Interviewer: The target is a Sigma-70 family RNA polymerase sigma factor from Clostridium, possibly a single domain: MDKEIYSLIKKRSEKGMELLINEYAPLIKAIVKKHLYNFPQYHEECINDVYLKIWNNITSFDKEKNILKNWIAAIAKYRAIDYKRKYLKTLEHINVKLEM

The starting binder is a nanobody: QVQLVESGGGVVQPGRSLRLSCAASGSISSIKGVGWYRQAPGKQRELVASISIRYGITNYADSVKGRFTISRDNSKNTMYLQMNSLKPEDTAVYYCYASRRLFIQEPRDDPDSYWGQGTQVTVSS

Folding the sequences together gives this model.
């Protein structure tokens, strides 16, 4: 399955992304919910960004050094953490403003 | 062939809202993504928002994030663009767009895509 997904996405076949979504949507959702727990309003946007990042960056995956599942999980984790950091800075700004 | 019919354009004051509609008909079973492009006077056509039909994957131009929302009504083969907090720089002709591609990105002149006639949105004080 992973070889077929990778090969199709590398060939720019959107069938590969359809297979990836069907296979990995639960994993991606779980990772985003874990790392972006305090911001459920951003889960959908973050998940969509993960799919776009995979599609646009498949050539960065090195099948000789990594397995596809782990690479996908890393993208999902990285994107969720970036969203968390962005919106934690917003909360810190609000807290400083309220204290002033 | 795929036919796209737009509605909902008009003239509004800054800060107000409009809702654009695009009804699709014809050979629509092969369409995987739909969206909106706009073209302001003297500028290139740009993607505003897109959504994949099966998976609901959305993409927004940075200039409209948080203000515009794309949605679909599957039972009516109709797509909507809710445009809130409109600004003068949103003034453009808005085109409904449909594609056999899952991901809609840059404008294309290819046989995998279909365009509506365009609807004018003017935001002026």
């Amino acid at each position: 399955m992973d070889k077929e997904i990778y090969s199709l996405i590398k060939k720019r076949s959107e069938k590969g992304m359809e297979l990836l979504i069907n296979e990995y949507a639960p994993l991606i959702k779980a990772i985003v919910k874990k790392h972006l727990y305090n911001f459920p309003q951003y889960h959908e946007e973050c998940i969509n960004d993960v799919y776009l990042k995979i599609w646009n960056n498949i050539t960065s995956f090195d099948k000789e050094k990594n397995i596809l599942k782990n690479w996908i999980a890393a993208i999902a984790k990285y994107r969720a953490i970036d969203y968390k950091r962005k919106y934690l800075k917003t909360l810190e700004h609000i807290n400083v403003k309220l204290e002033m | 062939q795929v036919q796209l019919v737009e509605s909902g354009g008009g003239v509004v004051q800054p800060g107000r809202s409009l809702r654009l509609s695009c009804a699709a008909s014809g050979s629509i079973s092969s369409i995987k993504g739909v969206g909106w492009y706009r073209q302001a006077p003297g500028k290139q056509r740009e993607l505003v928002a897109s959504i994949s039909i099966r998976y609901g994957i959305t993409n927004y131009a940075d200039s409209v994030k948080g203000r515009f929302t794309i949605s679909r009504d599957n039972s009516k083969n109709t797509m909507y663009l809710q445009m809130n907090s409109l600004k003068p720089e949103d003034t453009a002709v808005y085109y409904c767009y449909a594609s056999r591609r899952l991901f809609i990105q840059e404008p294309r002149d290819d046989p995998d895509s279909y365009w509506g006639q365009g609807t004018q949105v003017t935001v002026s004080s």

Where do they meet?

Designer: Every structure and effect here is predicted, with no measurements involved. Numbering runs sequentially along each chain, and the site is helical. From the binder's CDR2 loop, Tyr55, Ile57, Thr58 and Asn59 cover target Glu18, Ile21, Asn48, Tyr51 and Leu52. From CDR3, Leu102, Phe103 and Gln105 reach target Glu14, Met17, Leu52, Trp55 and Asn56. Lys32, in CDR1, forms a salt bridge with target Glu18.

Interviewer: Call the best design so far the reference. The first trial makes two swaps, T58H and F103L. Thr58 hydrogen-bonds to target Asn48, and Phe103 rests against target Met17, Leu52 and Trp55. Real talk, is this bad news for binding?

Designer: No, good news: predicted binding rises, making this the reference. His58 lies against Asn48, bonding through both side chain and backbone. Leu103 keeps a backbone hydrogen bond to target Glu14 and touches Glu14 and Trp55. Binder Ile57 shifts from Asn48 to Leu52, which binder Asn59 largely releases. Neither swap can take sole credit.

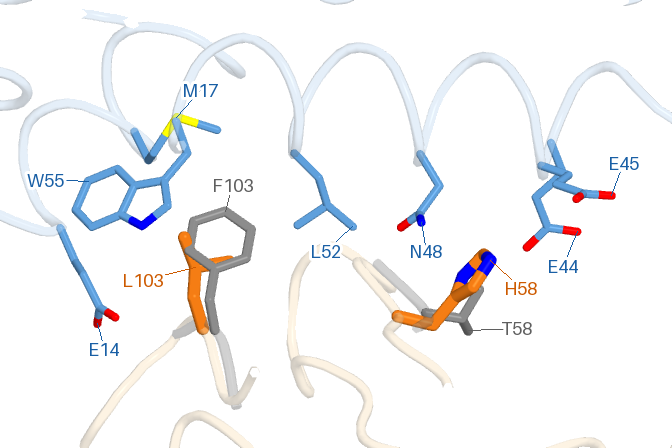
T58H and F103L near target Glu14, Asn48 and Trp55, with old side chains gray, new ones orange and target residues blue. In every panel, a dashed line is a polar contact in that particular model; a bond that most other predictions lack is treated as absent in the text.

Interviewer: Tyr55 touches target Glu18 and Ile21, and Leu103 target Glu14 and Trp55. What are Y55W and L103E likely to do?

Designer: Likely diminish binding greatly. No reliable bound pose emerges. Glutamate may be repelled by Glu14, or the new tryptophan may be too bulky.

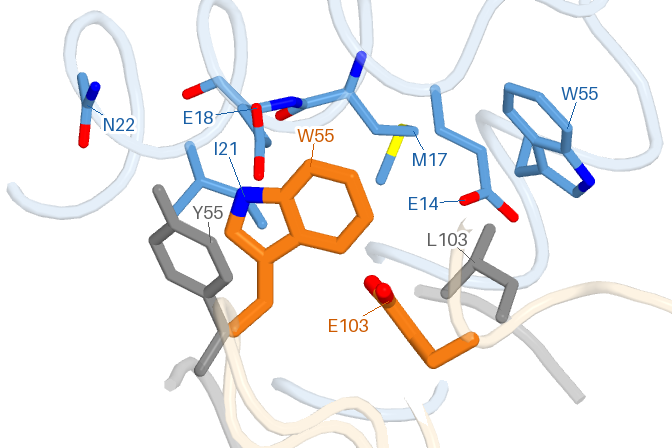
Y55W and L103E overlaid on the reference pose, near target Glu14, Glu18, Ile21 and Trp55.

Interviewer: Asn59 only grazes target Leu52. Estimate whether N59I improves, impairs or maintains binding.

Designer: Likely improves it, and the swap is kept. Ile59 settles against Leu52, probably because a hydrocarbon side chain suits that nonpolar surface better than an amide does.

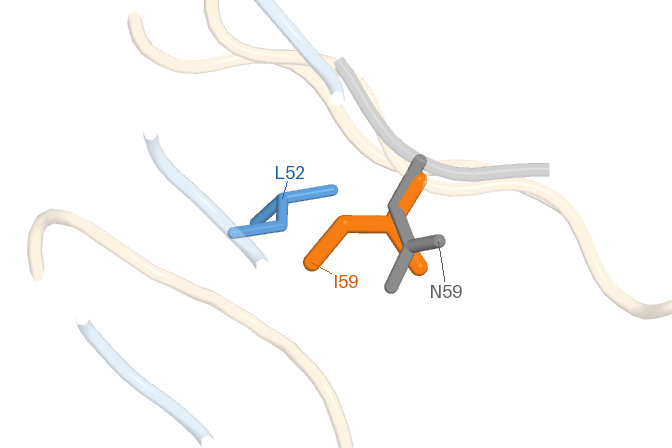
N59I beside target Leu52.

Interviewer: Leu102 touches target Glu14 and bonds to it through the backbone. Is L102M likely to be harmful?

Designer: No, likely beneficial, so it joins the reference. Met102 keeps both contacts and adds target Glu18, which its longer, flexible chain may reach more easily.

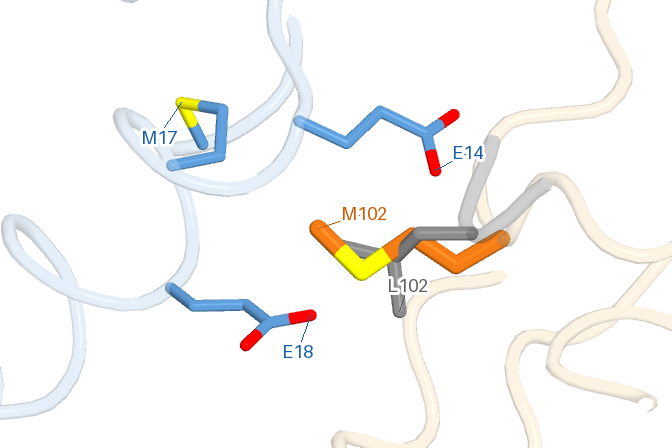
L102M near target Glu14, Met17 and Glu18.

Interviewer: Gln105 hydrogen-bonds to target Asn56. Is Q105V bad news?

Designer: Yes, predicted binding suffers badly. Val105 makes no lasting contact with the target. Its short side chain has no polar group, so the lost bond is a plausible cause.

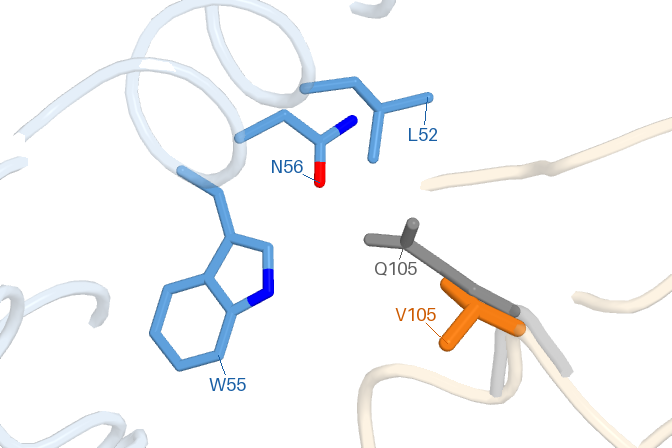
Q105V near target Leu52, Trp55 and Asn56.

Interviewer: His58 bonds to target Asn48, while binder Arg100 has no stable target contact. What should H58Y with R100H do?

Designer: Likely enhance binding, and both carry forward. Tyr58 loses the side-chain bond to Asn48 but retains the packing and backbone bond. His100 finds no steady partner either. The contacts don't explain the gain or say which swap supplies it.

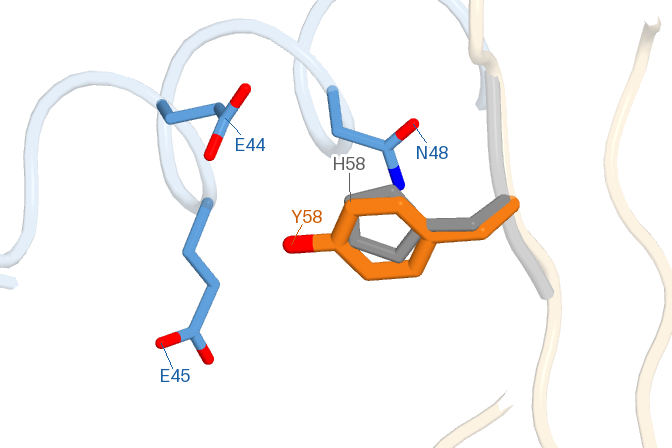
H58Y near target Glu44, Glu45 and Asn48.

Interviewer: With Tyr58 now lying against target Asn48, what's your estimate for Y58F?

Designer: It likely maintains binding, and the reference keeps tyrosine. Phe58 preserves the Asn48 contacts and also touches target Glu44 and Glu45. The hydroxyl appears dispensable.

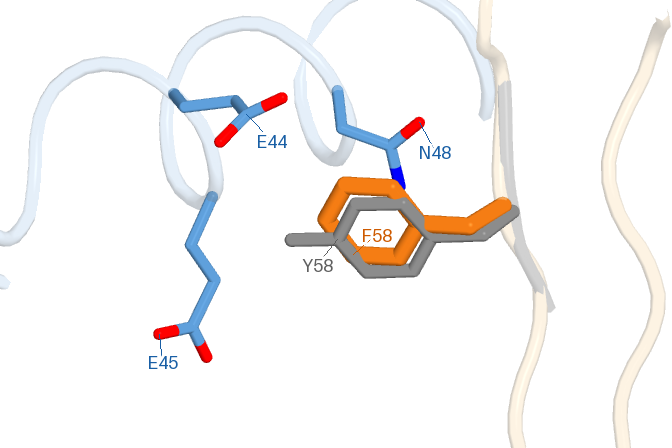
Y58F near target Glu44, Glu45 and Asn48.

Interviewer: The next trial pairs Y58K with L103F, replacing residues that touch target Asn48, Glu14 and Trp55. Is that likely to harm binding?

Designer: Yes, likely harmful. Lys58 gains a salt bridge to target Glu44, and Phe103 recovers its original contacts. However, binder Lys32 loses its bridge to target Glu18, and binder Ile57 moves from target Leu52 back to Asn48. Those changes, or losing the ring at 58, may outweigh the new charge pair.

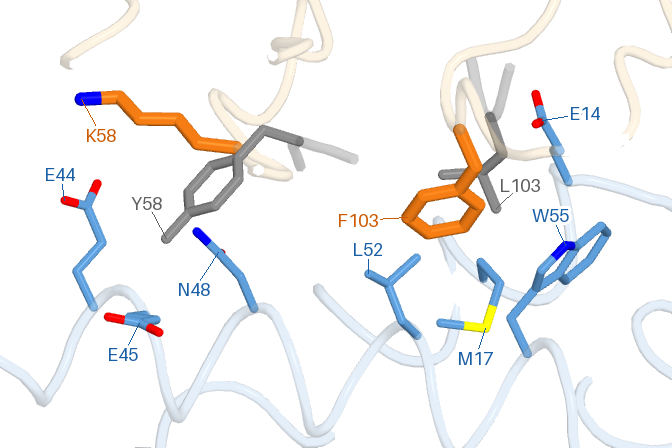
Y58K and L103F near target Glu44, Asn48, Met17 and Trp55.

Interviewer: Tyr58 sits on target Asn48, and Ile59 on target Leu52. Real talk, are Y58L and I59L together bad news?

Designer: Yes, modelled binding falls sharply. Leu59 still meets Leu52, but Leu58 only brushes the target, without the backbone bond, and binder Lys32 loses its salt bridge. That suggests trouble at 58, though the trial doesn't isolate it.

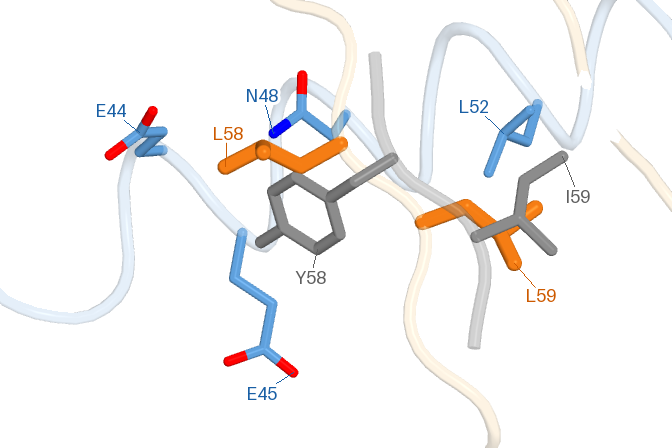
Y58L and I59L near target Glu44, Asn48 and Leu52.

Interviewer: What is Y58L likely to do alongside M102H? Tyr58 contacts target Asn48, and Met102 spans target Glu14 and Glu18.

Designer: Likely diminish binding severely. The binder can't be placed with confidence, so there are no contacts to interpret. Both trials containing Leu58 fare poorly, but histidine may contribute here.

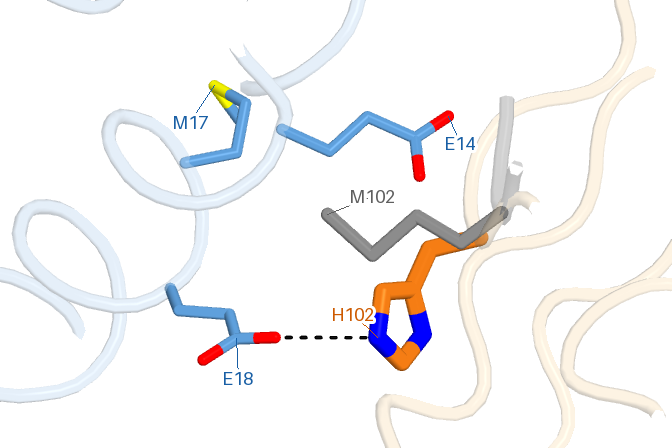
M102H near target Glu14, Met17 and Glu18.

Interviewer: Leu103 leans on target Trp55 and Glu14, with a backbone bond to the latter. Estimate the effect of L103P.

Designer: It likely impairs binding greatly, leaving no dependable pose. Proline lacks a backbone amide hydrogen and restricts loop shape, either of which could disrupt that bond.

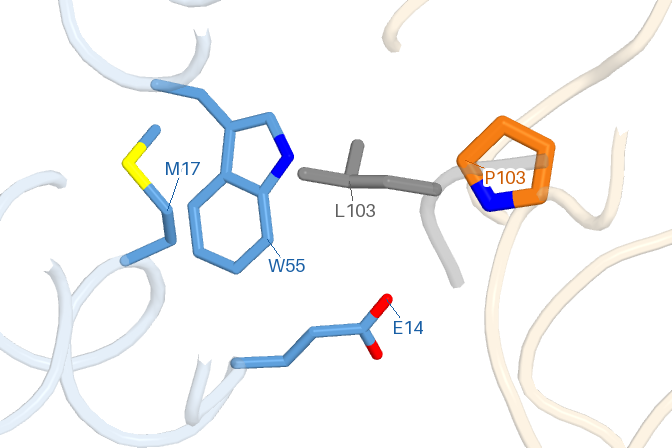
L103P overlaid on the reference pose, near target Glu14, Met17 and Trp55.

Interviewer: Y55F and L103M replace the residues facing target Glu18 and Ile21, and Glu14 and Trp55, respectively. Is the pair likely to hurt?

Designer: Yes, binding is expected to weaken. Phe55 and Met103 keep the same partners, so the contacts leave this loss unexplained.

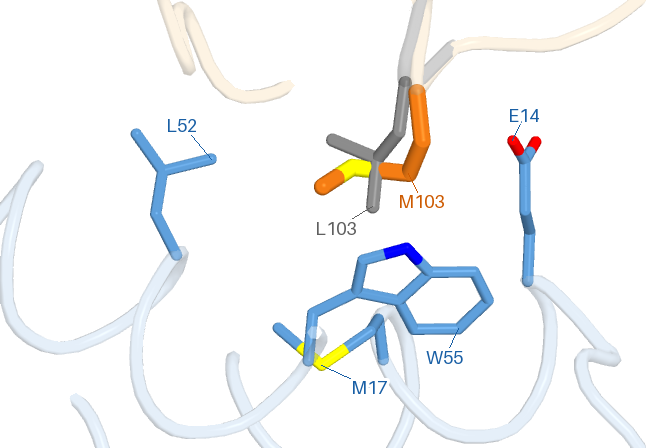
L103M near target Glu14, Met17, Leu52 and Trp55.

Interviewer: Tyr58 rests on target Asn48, and Gln105 bonds to target Asn56. Is Y58T with Q105G bad news?

Designer: Yes, predicted binding suffers. Thr58 hydrogen-bonds to Asn48 without the ring's packing, Gly105 has no lasting contact, and binder Ile57 leaves target Tyr51. Either swap could be responsible.

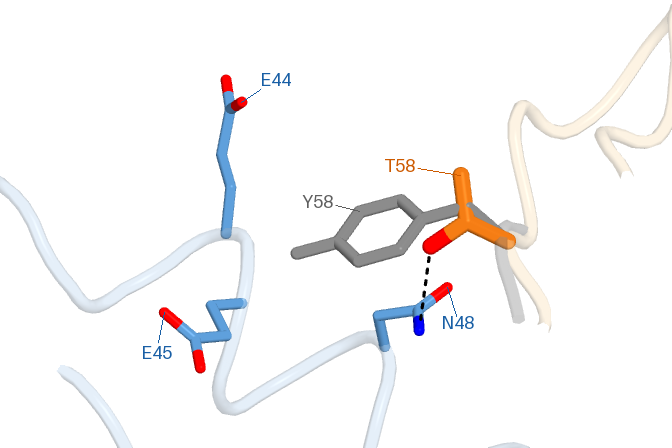
Y58T near target Glu44, Glu45 and Asn48.

Interviewer: Back to Tyr55, on target Glu18 and Ile21, and Leu103, on target Glu14 and Trp55. What are Y55F and L103I likely to do?

Designer: Likely diminish binding. Phe55 retains its partners, while Ile103 keeps Trp55 and the backbone bond but stops packing against Glu14. This trial alone can't separate that change from the missing tyrosine hydroxyl.

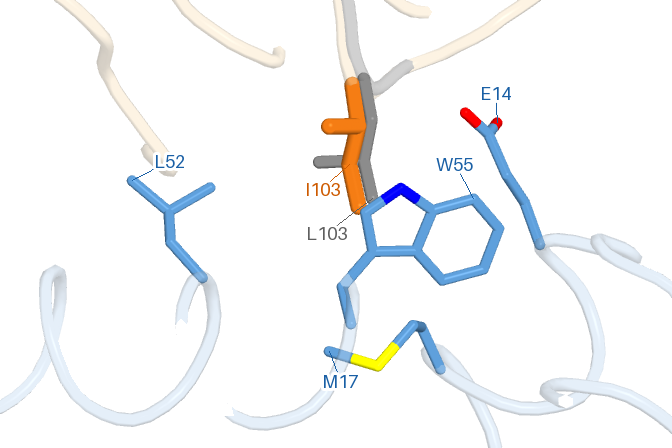
L103I near target Glu14, Met17, Leu52 and Trp55.

Interviewer: Binder Arg101 touches target Glu14 in the reference, and Tyr55 still covers target Glu18 and Ile21. Your estimate for Y55D with R101F?

Designer: Likely a large impairment, with no trustworthy pose. Adding a negative charge and removing a positive one beside two target glutamates is probably unfavorable, and aspartate offers Ile21 little nonpolar surface.

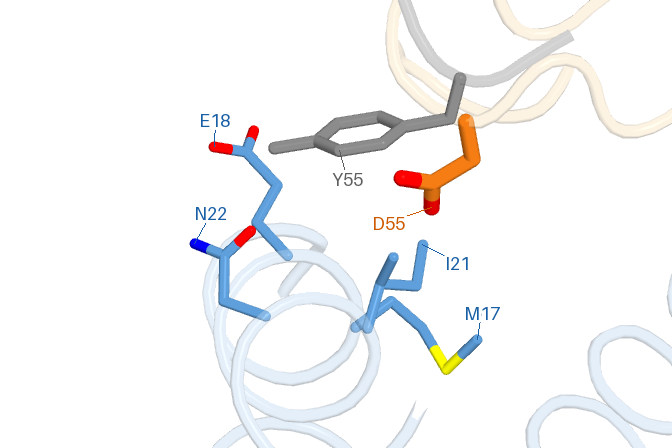
Y55D overlaid on the reference pose, near target Glu18 and Ile21.

Interviewer: Tyr58 has its packing and backbone bond with target Asn48. Is Y58T alone likely to be harmful?

Designer: Yes, likely harmful. Thr58 makes a side-chain bond to Asn48 but loses both earlier contacts. Binder Leu103 stops packing against target Glu14, although binder Arg101 gains a bond to the backbone of target Arg12. A ring seems to serve this position better than a small polar group.

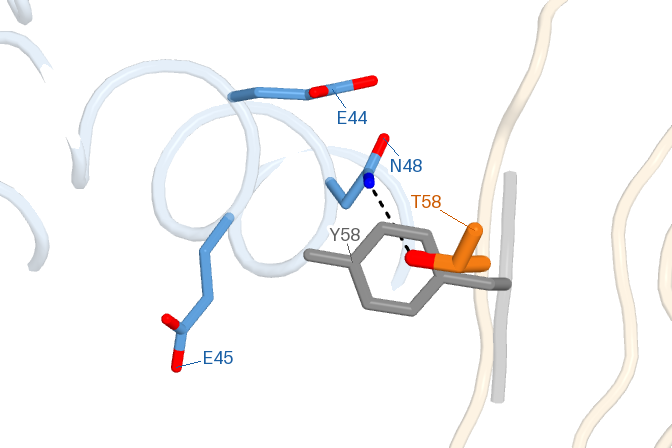
Y58T beside target Glu44, Glu45 and Asn48.

Interviewer: Q105W replaces the glutamine bonded to target Asn56. Real talk, bad news?

Designer: Yes, computed binding drops steeply, and the pose becomes uncertain. Tryptophan may crowd the site, but since the smaller valine also does badly, losing glutamine's amide is the simpler explanation.

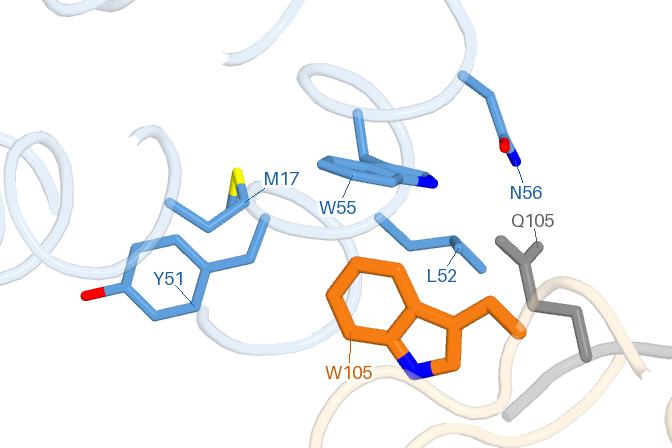
Q105W near target Leu52, Trp55 and Asn56.

Interviewer: Ile57 nestles against target Tyr51 and Leu52. What's I57D likely to do?

Designer: Likely diminish binding drastically. No convincing pose remains, plausibly because burying a charge against those largely nonpolar side chains is costly.

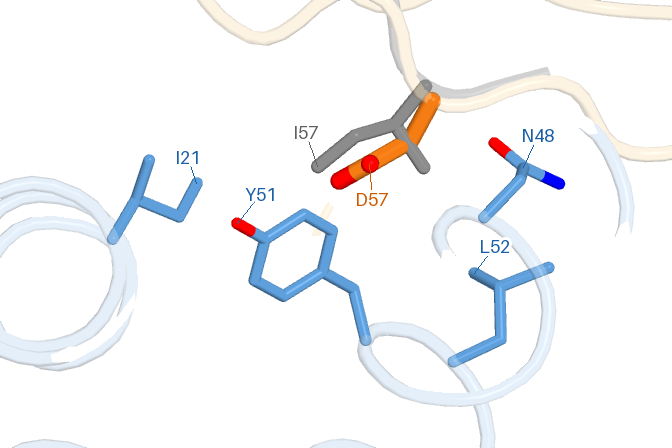
I57D overlaid on the reference pose, near target Tyr51 and Leu52.

Interviewer: Leu103 touches target Glu14 and Trp55. Estimate whether L103I alone improves, impairs or maintains binding.

Designer: Likely maintains it, so leucine stays. Ile103 holds the backbone bond and Trp55, and the lost Glu14 packing seems to cost little. That points to Y55F as the liability in their earlier pairing, although no contact reveals a role for the hydroxyl.

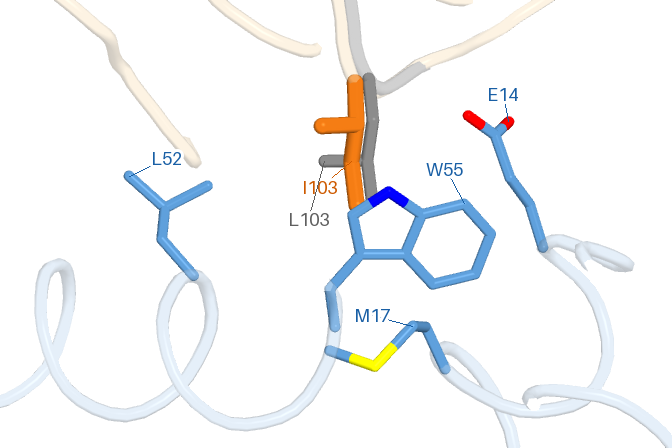
L103I beside target Glu14, Met17, Leu52 and Trp55.

Interviewer: Which design comes out best overall?

Designer: The reference carrying T58Y, N59I, R100H, L102M and F103L, which has a confidently modelled interface and is predicted to bind far better than the start: QVQLVESGGGVVQPGRSLRLSCAASGSISSIKGVGWYRQAPGKQRELVASISIRYGIYIYADSVKGRFTISRDNSKNTMYLQMNSLKPEDTAVYYCYASHRMLIQEPRDDPDSYWGQGTQVTVSS

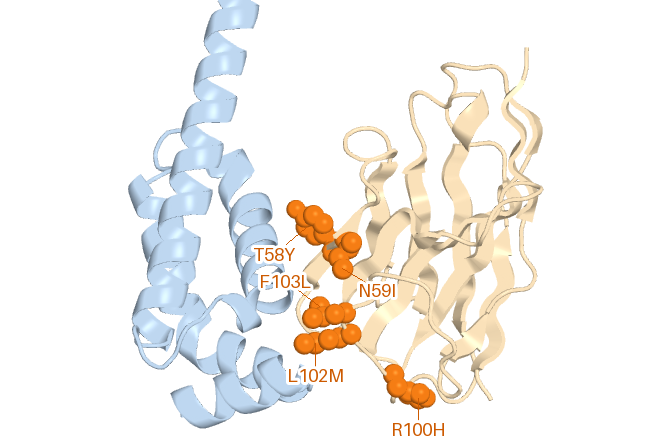
The final complex, with the target pale blue, the binder pale orange and side chains that differ from the start as orange spheres.

Interviewer: So what does this target want from a binder?

Designer: In CDR2, the predictions favor nonpolar side chains such as Ile57 and Ile59 over target Tyr51 and Leu52. They favor a tyrosine or phenylalanine ring at 58 against target Asn48, and apparently tyrosine itself at 55, over target Glu18 and Ile21.

In CDR3, they favor methionine at 102 and leucine or isoleucine at 103, with both backbones bonded to target Glu14 and the latter side chain on target Trp55. Gln105 is best left bonded to target Asn56. The best design also keeps the bridge from binder Lys32 to target Glu18, while the value of its His100 is unresolved.

The predictions argue against aspartate at binder position 57, threonine at 58, proline at 103 and replacing Gln105. Acidic residues at 55 or 103 and leucine or lysine at 58 also look unfavorable, though that evidence comes only from paired swaps.